# Nanobody mutations against a Sphingomonadaceae toxin

The target is a toxin from Sphingomonadaceae, possibly a single domain of it.

Target sequence: MPKIRLTVAARQDLIAIQDHGLEYFGLEAVRVHMQGFERIFALLRTHPAAGEARPDYGDGIRAFSHRPHRVLYHVGEQTILILRILHSAMDAPSALGRRP

Starting nanobody, numbered sequentially rather than by an antibody scheme: QLQLVESGGGLVQAGGSLRLSCTASGFTYYMGWFRQGPGKEREFVASINGLDGSTYYADSVKGRFTISRDNAKNTLYLQMNSLKSEDTAVYYCATSELLLNLIDLDEDNIYWGKGTRVTVSS

Backbone model:
Amino acid sequence: MPKIRLTVAARQDLIAIQDHGLEYFGLEAVRVHMQGFERIFALLRTHPAAGEARPDYGDGIRAFSHRPHRVLYHVGEQTILILRILHSAMDAPSALGRRP
Amino acid sequence: QLQLVESGGGLVQAGGSLRLSCTASGFTYYMGWFRQGPGKEREFVASINGLDGSTYYADSVKGRFTISRDNAKNTLYLQMNSLKSEDTAVYYCATSELLLNLIDLDEDNIYWGKGTRVTVSS
């Protein structure tokens, strides 16, 4: 099975989501939400193509929803590379550095 | 800055017991132990979720090792019983800033202690 790898940007996205959730919604809500990310990562290891192909975000990019966020990832040979974890309202091409 | 200080390593006879400790300088969610034997890759040993107490073990240590945490002291323990020569390794305390199980994180997303050596003699 491929390993999950987080880019620096994706790690920072998760920290920001976690910190915001702790500030506004409390520890239990954050725990549940982060467990949702754990389940998604486990699913992607066994079913790498489970996310929607988004060629409009870039070649090889897939997205998997975990509302209100989206997991943007790329399937490598032995890795699932988590590129970003963005709020659904954010412009994915801009966050991925493909547009100013 | 998060810091992890391990202690409790040493030389022990096969069949013996040893207790490792790790004190964290800040709040953590998951804490765990990894180990690296001679000529081997670092491998997962055990983790504990600091919020609900859930524990996870590698198959090779189930029934022999017990992970626990004292939240008041911010200290992680690994009780190692029935030690075997293949348990000889440097044991690393590990954590992350993220509320995610350490099994699923690559090494670049884990904070590591400097390790404590355990040697099991026959």

All structures and binding outcomes here are computed, and none has experimental support.

## Y29F and L98I

For Y29F with L98I, the predicted result is a loss of binding relative to the starting design, which remains the parent sequence. In the parent, binder Y29 grazes target Q18 and L22, while binder L98 rests against L14 and I15 on a target helix. The mutant cannot be placed reliably, so its contacts are unknown.

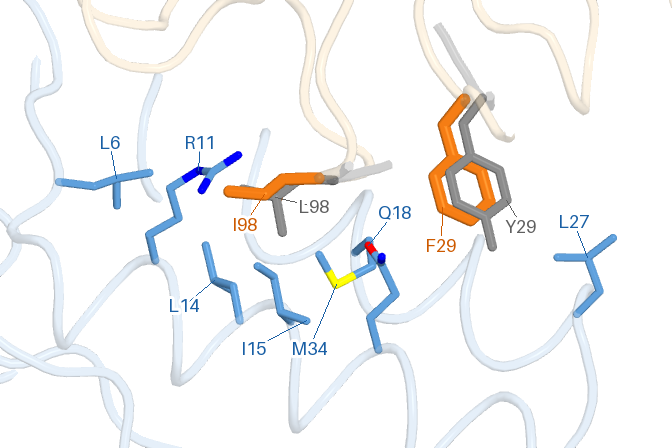
Y29F and L98I near target L14, I15 and Q18, with old side chains gray, new ones orange and target residues blue. These views use one predicted model apiece and draw its polar contacts as dashes; the text goes by what most predictions agree on, which may be fewer bonds.

## L98I

For L98I alone, binding is expected to fall. Leucine fits against target L14 and I15, whereas isoleucine gives no dependable binding geometry. The two are equal in size, so branching near the backbone may be the problem.

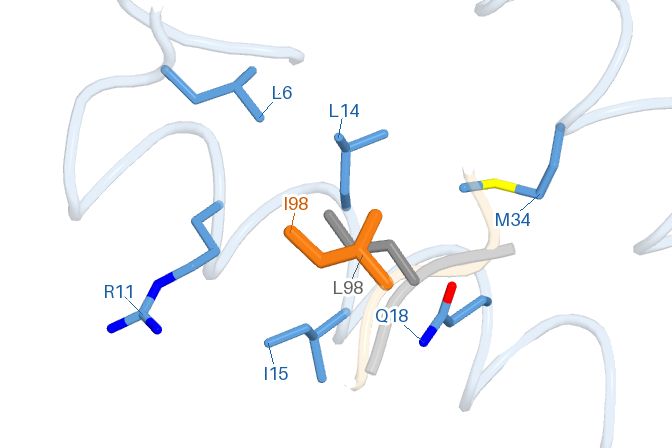
L98I beside target L14 and I15.

## D104Y

Judged against the parent sequence, D104Y confers greatly improved predicted binding and is carried forward. Aspartate scarcely reaches target I4 and R45, while tyrosine lies against target I4, E38 and F41. The ring probably covers a partly hydrophobic patch while removing a negative charge near E38. Elsewhere, binder N109 shifts from target L6 to R11, and binder D106 and D108 lose packing and a salt bridge, respectively, with target R5.

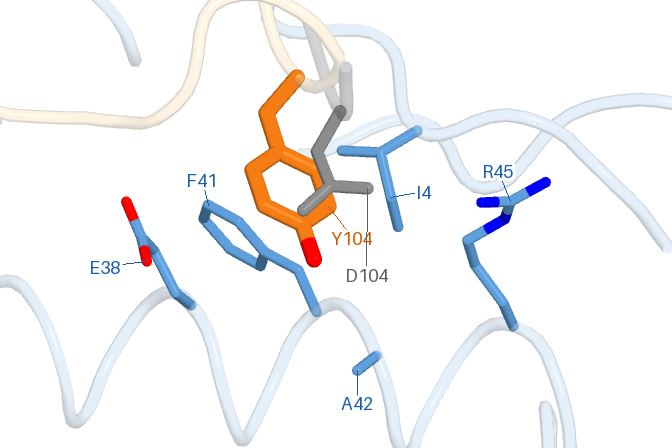
D104Y among target I4, E38, F41 and R45.

## E97D and N109D

E97D with N109D is a predicted improvement, and both mutations join the parent sequence. Binder residue 97 gives up its salt bridge to target R11 but keeps a backbone hydrogen bond with target Q18. Binder residue 109 stays against R11 and trades a hydrogen bond for a salt bridge. It may be the better place to pair with that arginine, though neither mutation is tested alone.

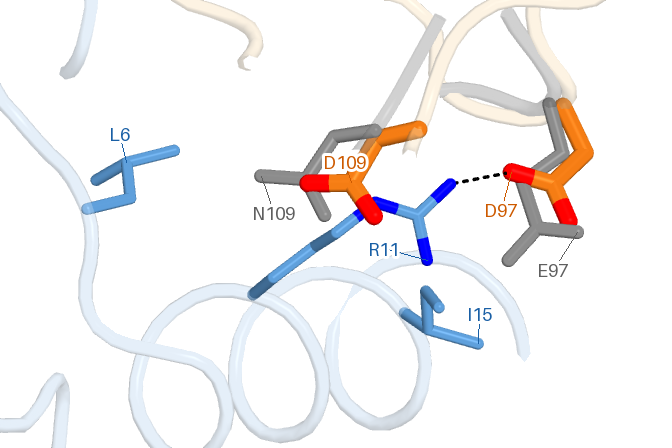
E97D and N109D around target R11.

## L99W and Y104D

The mutant with L99W and Y104D is modelled as a compromised binder. Binder W99 exchanges leucine's contact with target R31 for a broad surface spanning Q18, L22, L27, V30 and M34. Binder D104 forms a salt bridge with target R45, but loses the ring's packing and sits near the like-charged target E38. Those costs plausibly outweigh anything tryptophan adds.

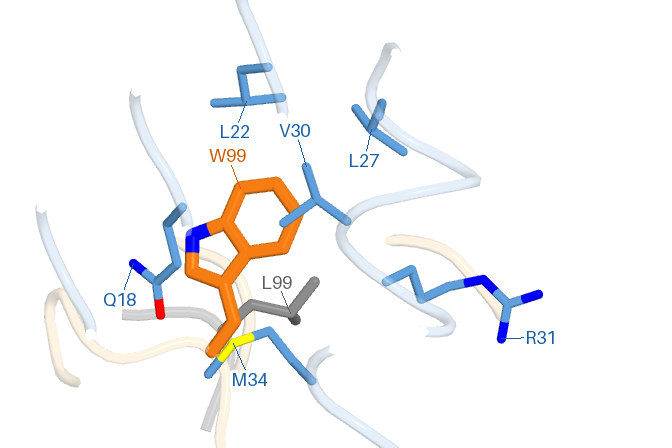
L99W near target Q18, L22, L27 and M34.

## L98V and N101Y

With L98V and N101Y, the nanobody is expected to bind much less tightly. In the parent, binder L98 touches target R11, L14 and I15, and binder N101 makes a backbone hydrogen bond with target E38. No trustworthy complex emerges for the mutant. Valine branches as isoleucine does, which casts suspicion on L98V without clearing N101Y.

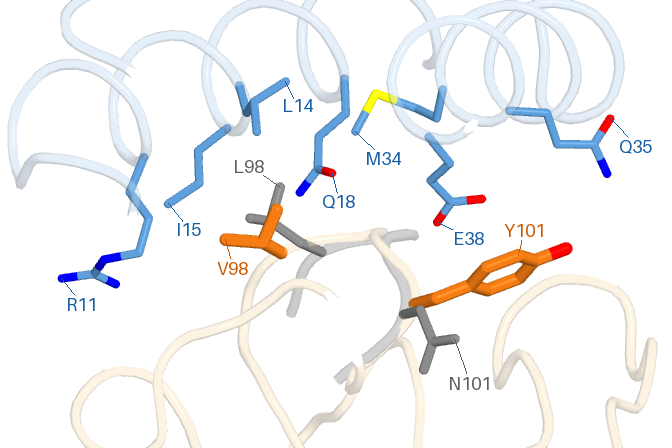
L98V and N101Y with target L14, I15 and E38.

## L51I and L100I

For L51I with L100I, the computed result is a gain, and both are kept in the parent sequence. Binder I51 retains leucine's contacts with target L27 and R31. Binder residue 100 moves from target E38 and F41 to M34, and binder D52 loses a hydrogen bond to target Q35. Methionine may be a good nonpolar partner for isoleucine, but either mutation could supply the gain.

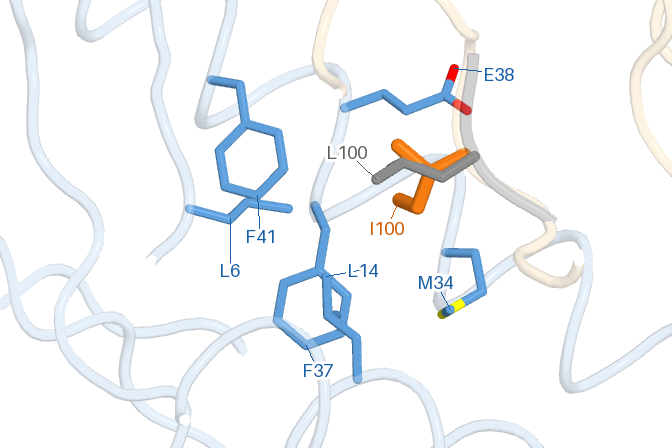
L100I near target M34, E38 and F41.

## Y30S and L98Y

For Y30S with L98Y, binding is expected to fall sharply. Binder Y30 lies against target E38 and hydrogen-bonds to it, whereas the short serine holds no lasting contact. Binder Y98 meets target I15 and Q18 but leaves L14, and binder D106 loses its salt bridge to target R5. Both mutations could contribute.

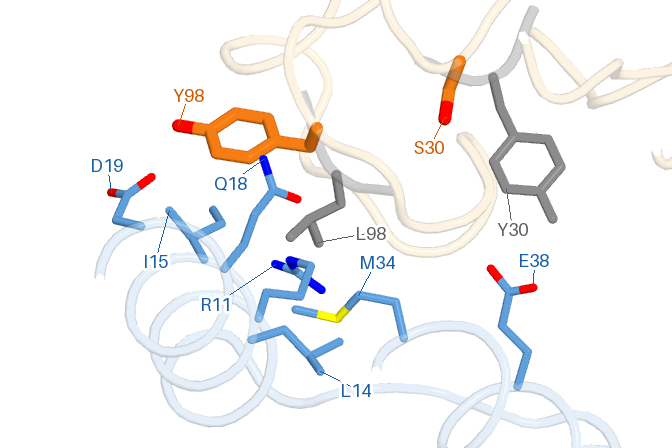
Y30S and L98Y with target L14, I15, Q18 and E38.

## N101R and D109N

Against the parent sequence, N101R with D109N confers diminished predicted binding. Binder R101 keeps the backbone bond with target E38 and adds packing there, while binder Y30 loses its own packing against E38. Binder N109 replaces the salt bridge to target R11 with a hydrogen bond, one plausible source of the loss.

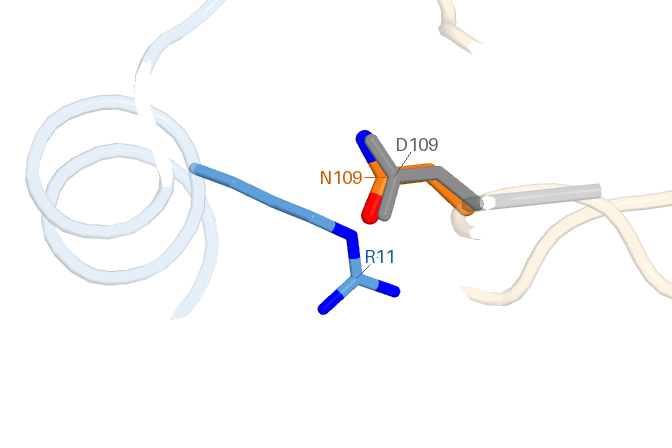
D109N beside target R11.

## Y30R

Y30R is a large predicted impairment. Arginine forms a salt bridge with target E38 in place of tyrosine's hydrogen bond and packing, and binder L99 loses touch with target R31. Complementary charge apparently cannot replace the fit of the ring.

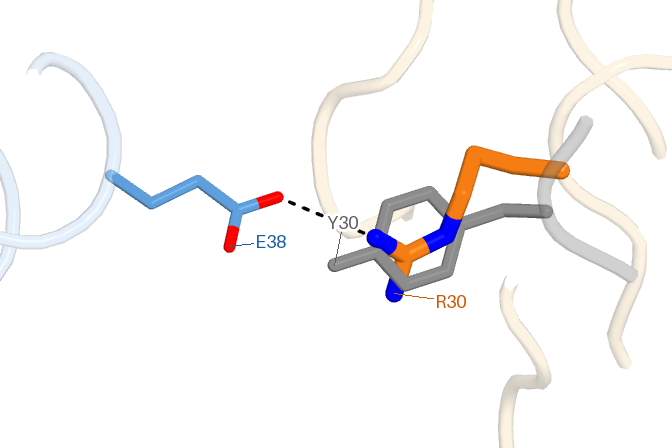
Y30R beside target E38.

## Y30H and D52E

The mutant with Y30H and D52E is modelled as a severely compromised binder. Histidine only brushes target E38, without tyrosine's hydrogen bond. Binder E52 still lies against target R31 but lacks aspartate's salt bridge. Two polar interactions disappear together, so their costs cannot be separated.

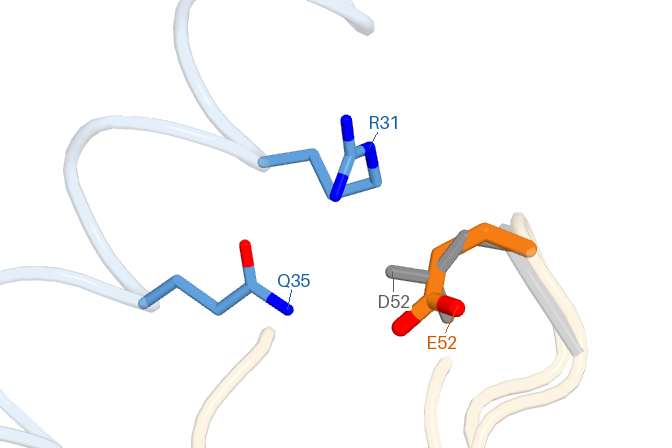
D52E near target R31 and Q35.

## D52E

With D52E alone, the nanobody is expected to bind far less tightly. Glutamate keeps the salt bridge to target R31 and adds a hydrogen bond to target Q35, but loses the packing against R31. The longer side chain may fit less snugly, although the contacts hardly explain so large a drop.

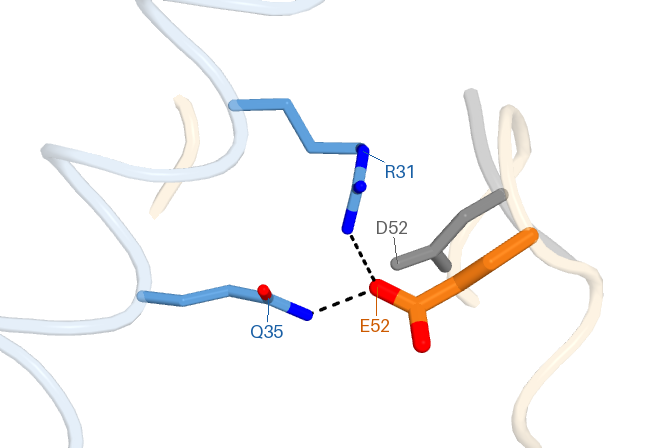
D52E with target R31 and Q35.

## D109Y

For D109Y, the predicted result is a loss relative to the parent sequence. Tyrosine stays against target R11 but cannot form a salt bridge. Binder D52 regains its hydrogen bond to target Q35, yet the mutant still ranks lower, suggesting that the charge at binder position 109 matters.

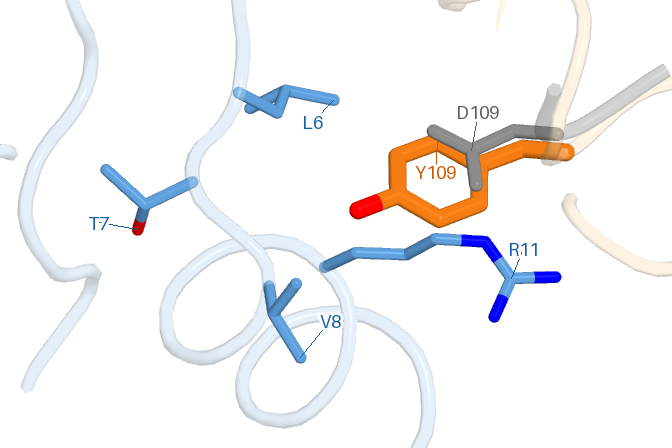
D109Y near target L6, V8 and R11.

## Y30L and D109T

For Y30L with D109T, binding is expected to drop steeply. Binder L30 finds no stable partner, so tyrosine's contacts with target E38 vanish. Binder T109 touches target R11 and makes a backbone hydrogen bond there, but offers no charge. Both losses probably count.

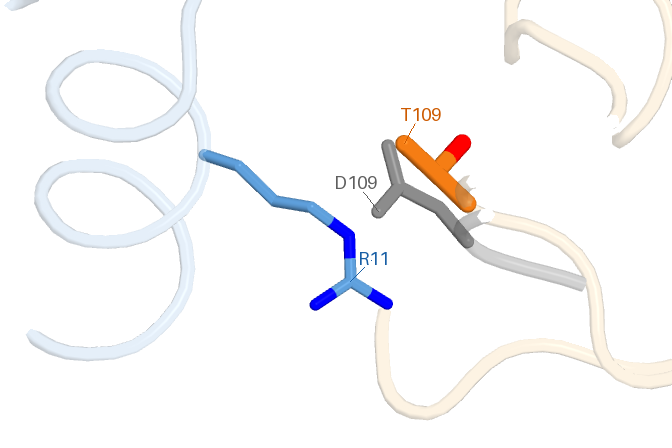
D109T beside target R11.

## L99N and D109S

Judged against the parent sequence, L99N with D109S confers weaker predicted binding. Binder N99 keeps the backbone bond with target Q18 and the contact with M34, but lets go of R31. Binder S109 only skims target L6 and R11, so the pair sheds both packing and a salt bridge.

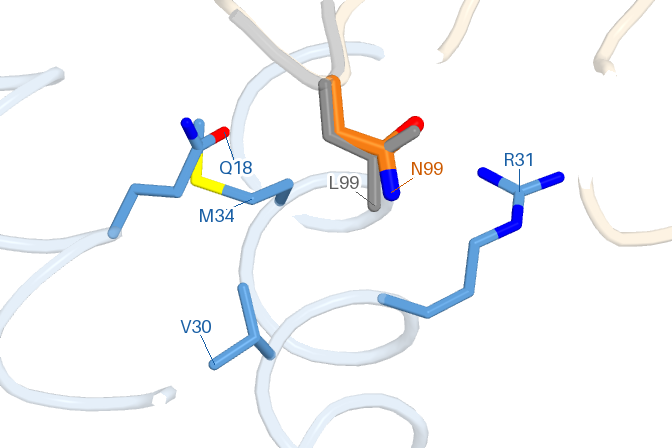
L99N among target Q18, R31 and M34.

## D97W

D97W is a major predicted impairment. The backbone bond with target Q18 survives, and the indole adds no contact of its own. Binder D52 and L99 lose their packing against target R31, while new contacts form with target Q18, Q35 and E38. The added bulk may shift the binding loops, though the contacts leave the cause uncertain.

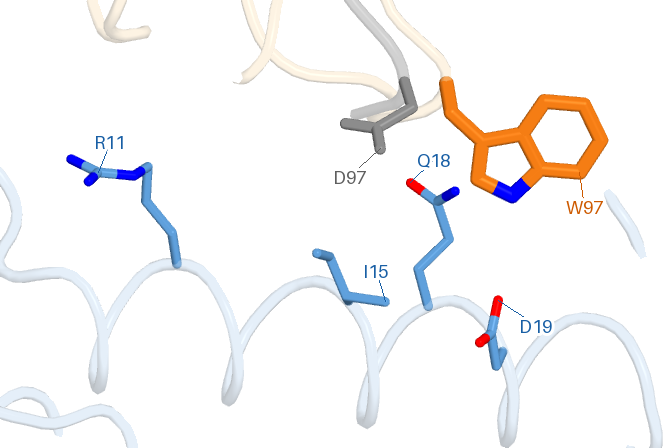
D97W near target R11, I15 and Q18.

## Y29Q and Y104F

The mutant with Y29Q and Y104F is modelled as a much poorer binder. Binder Y29 rests on target Q18, whereas glutamine just grazes target L27. Binder F104 keeps target I4, E38 and F41 and adds A42, while binder L99 loses target R31. The contacts point toward Y29Q, but removing the hydroxyl from binder Y104 could also matter.

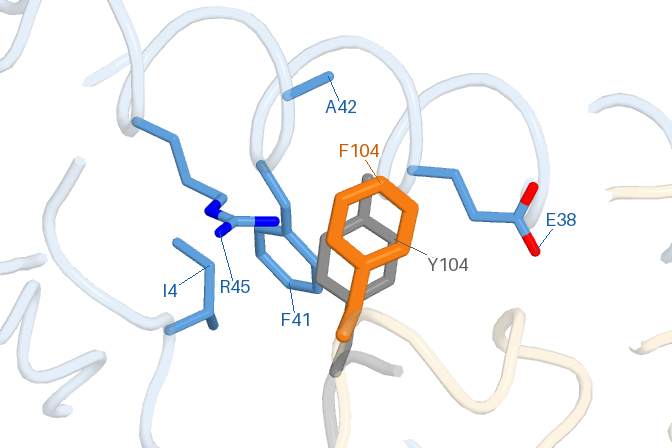
Y104F among target I4, E38, F41 and A42.

## Y29R

With Y29R, the nanobody is expected to bind much more weakly. Tyrosine's packing against target Q18 gives way to glancing contact with target Q18 and L22. A flexible, charged side chain seems a poor substitute for a flat ring on this helix.

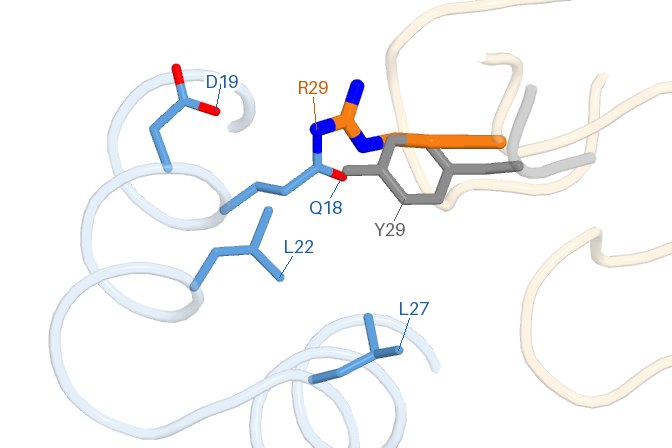
Y29R near target Q18 and L22.

## L99Y and Y104N

For L99Y with Y104N, the computed result is a large loss. Binder Y99 preserves leucine's contacts with target Q18, R31 and M34. Binder N104 hydrogen-bonds to target E38 but gives up the packing against I4, E38 and F41. Binder Y30 also loses target E38, and binder I51 loses target R31. The missing ring at binder position 104 is a likely contributor, though it is not isolated here.

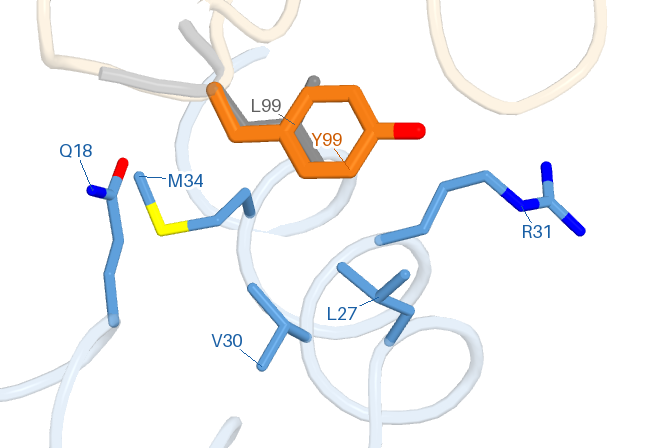
L99Y among target Q18, R31 and M34.

## The best design and what the target favors

The best design carries L51I, E97D, L100I, D104Y and N109D. It is predicted to bind far better than the start, with a confidently modelled interface.

Final sequence: QLQLVESGGGLVQAGGSLRLSCTASGFTYYMGWFRQGPGKEREFVASINGIDGSTYYADSVKGRFTISRDNAKNTLYLQMNSLKSEDTAVYYCATSDLLINLIYLDEDDIYWGKGTRVTVSS

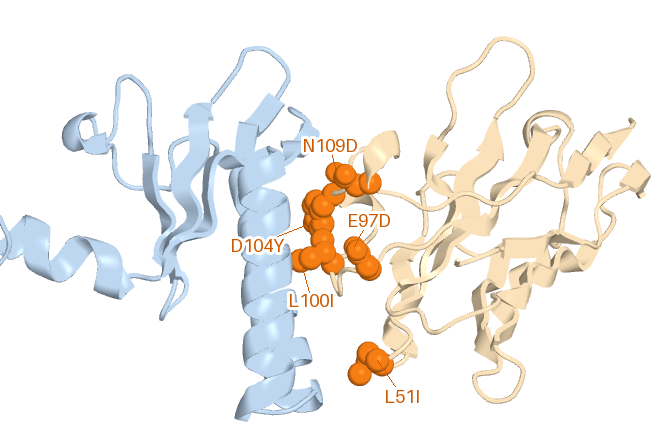
The final complex, with the target pale blue, the binder pale orange and side chains that differ from the start as orange spheres.

The predictions favor an aliphatic core against the target's helices: binder L98 on target L14 and I15, binder L99 and I100 around target M34, and binder I51 on target L27 and R31. Backbone hydrogen bonds tie binder residues 97 and 99 to target Q18, and binder residue 101 to target E38.

Around that core, they favor tyrosines and short acids. Binder Y104 covers target I4, E38 and F41, the one gain traceable to a single mutation. Binder Y29 rests on target Q18, and binder Y30 both touches and hydrogen-bonds to target E38. Binder aspartates 52, 106 and 109 pair with target R31, R5 and R11, respectively, although position 106 is never varied.

Single mutations argue against isoleucine at binder position 98, glutamate at 52, tryptophan at 97, tyrosine at 109 and arginine at 29 or 30. Paired mutations suggest, less firmly, avoiding other replacements at 30 and 98, other neutral residues at 109 and small polar residues at 104. Shape appears to matter alongside chemistry, since even conservative swaps can weaken predicted binding, and a new salt bridge need not repay lost packing.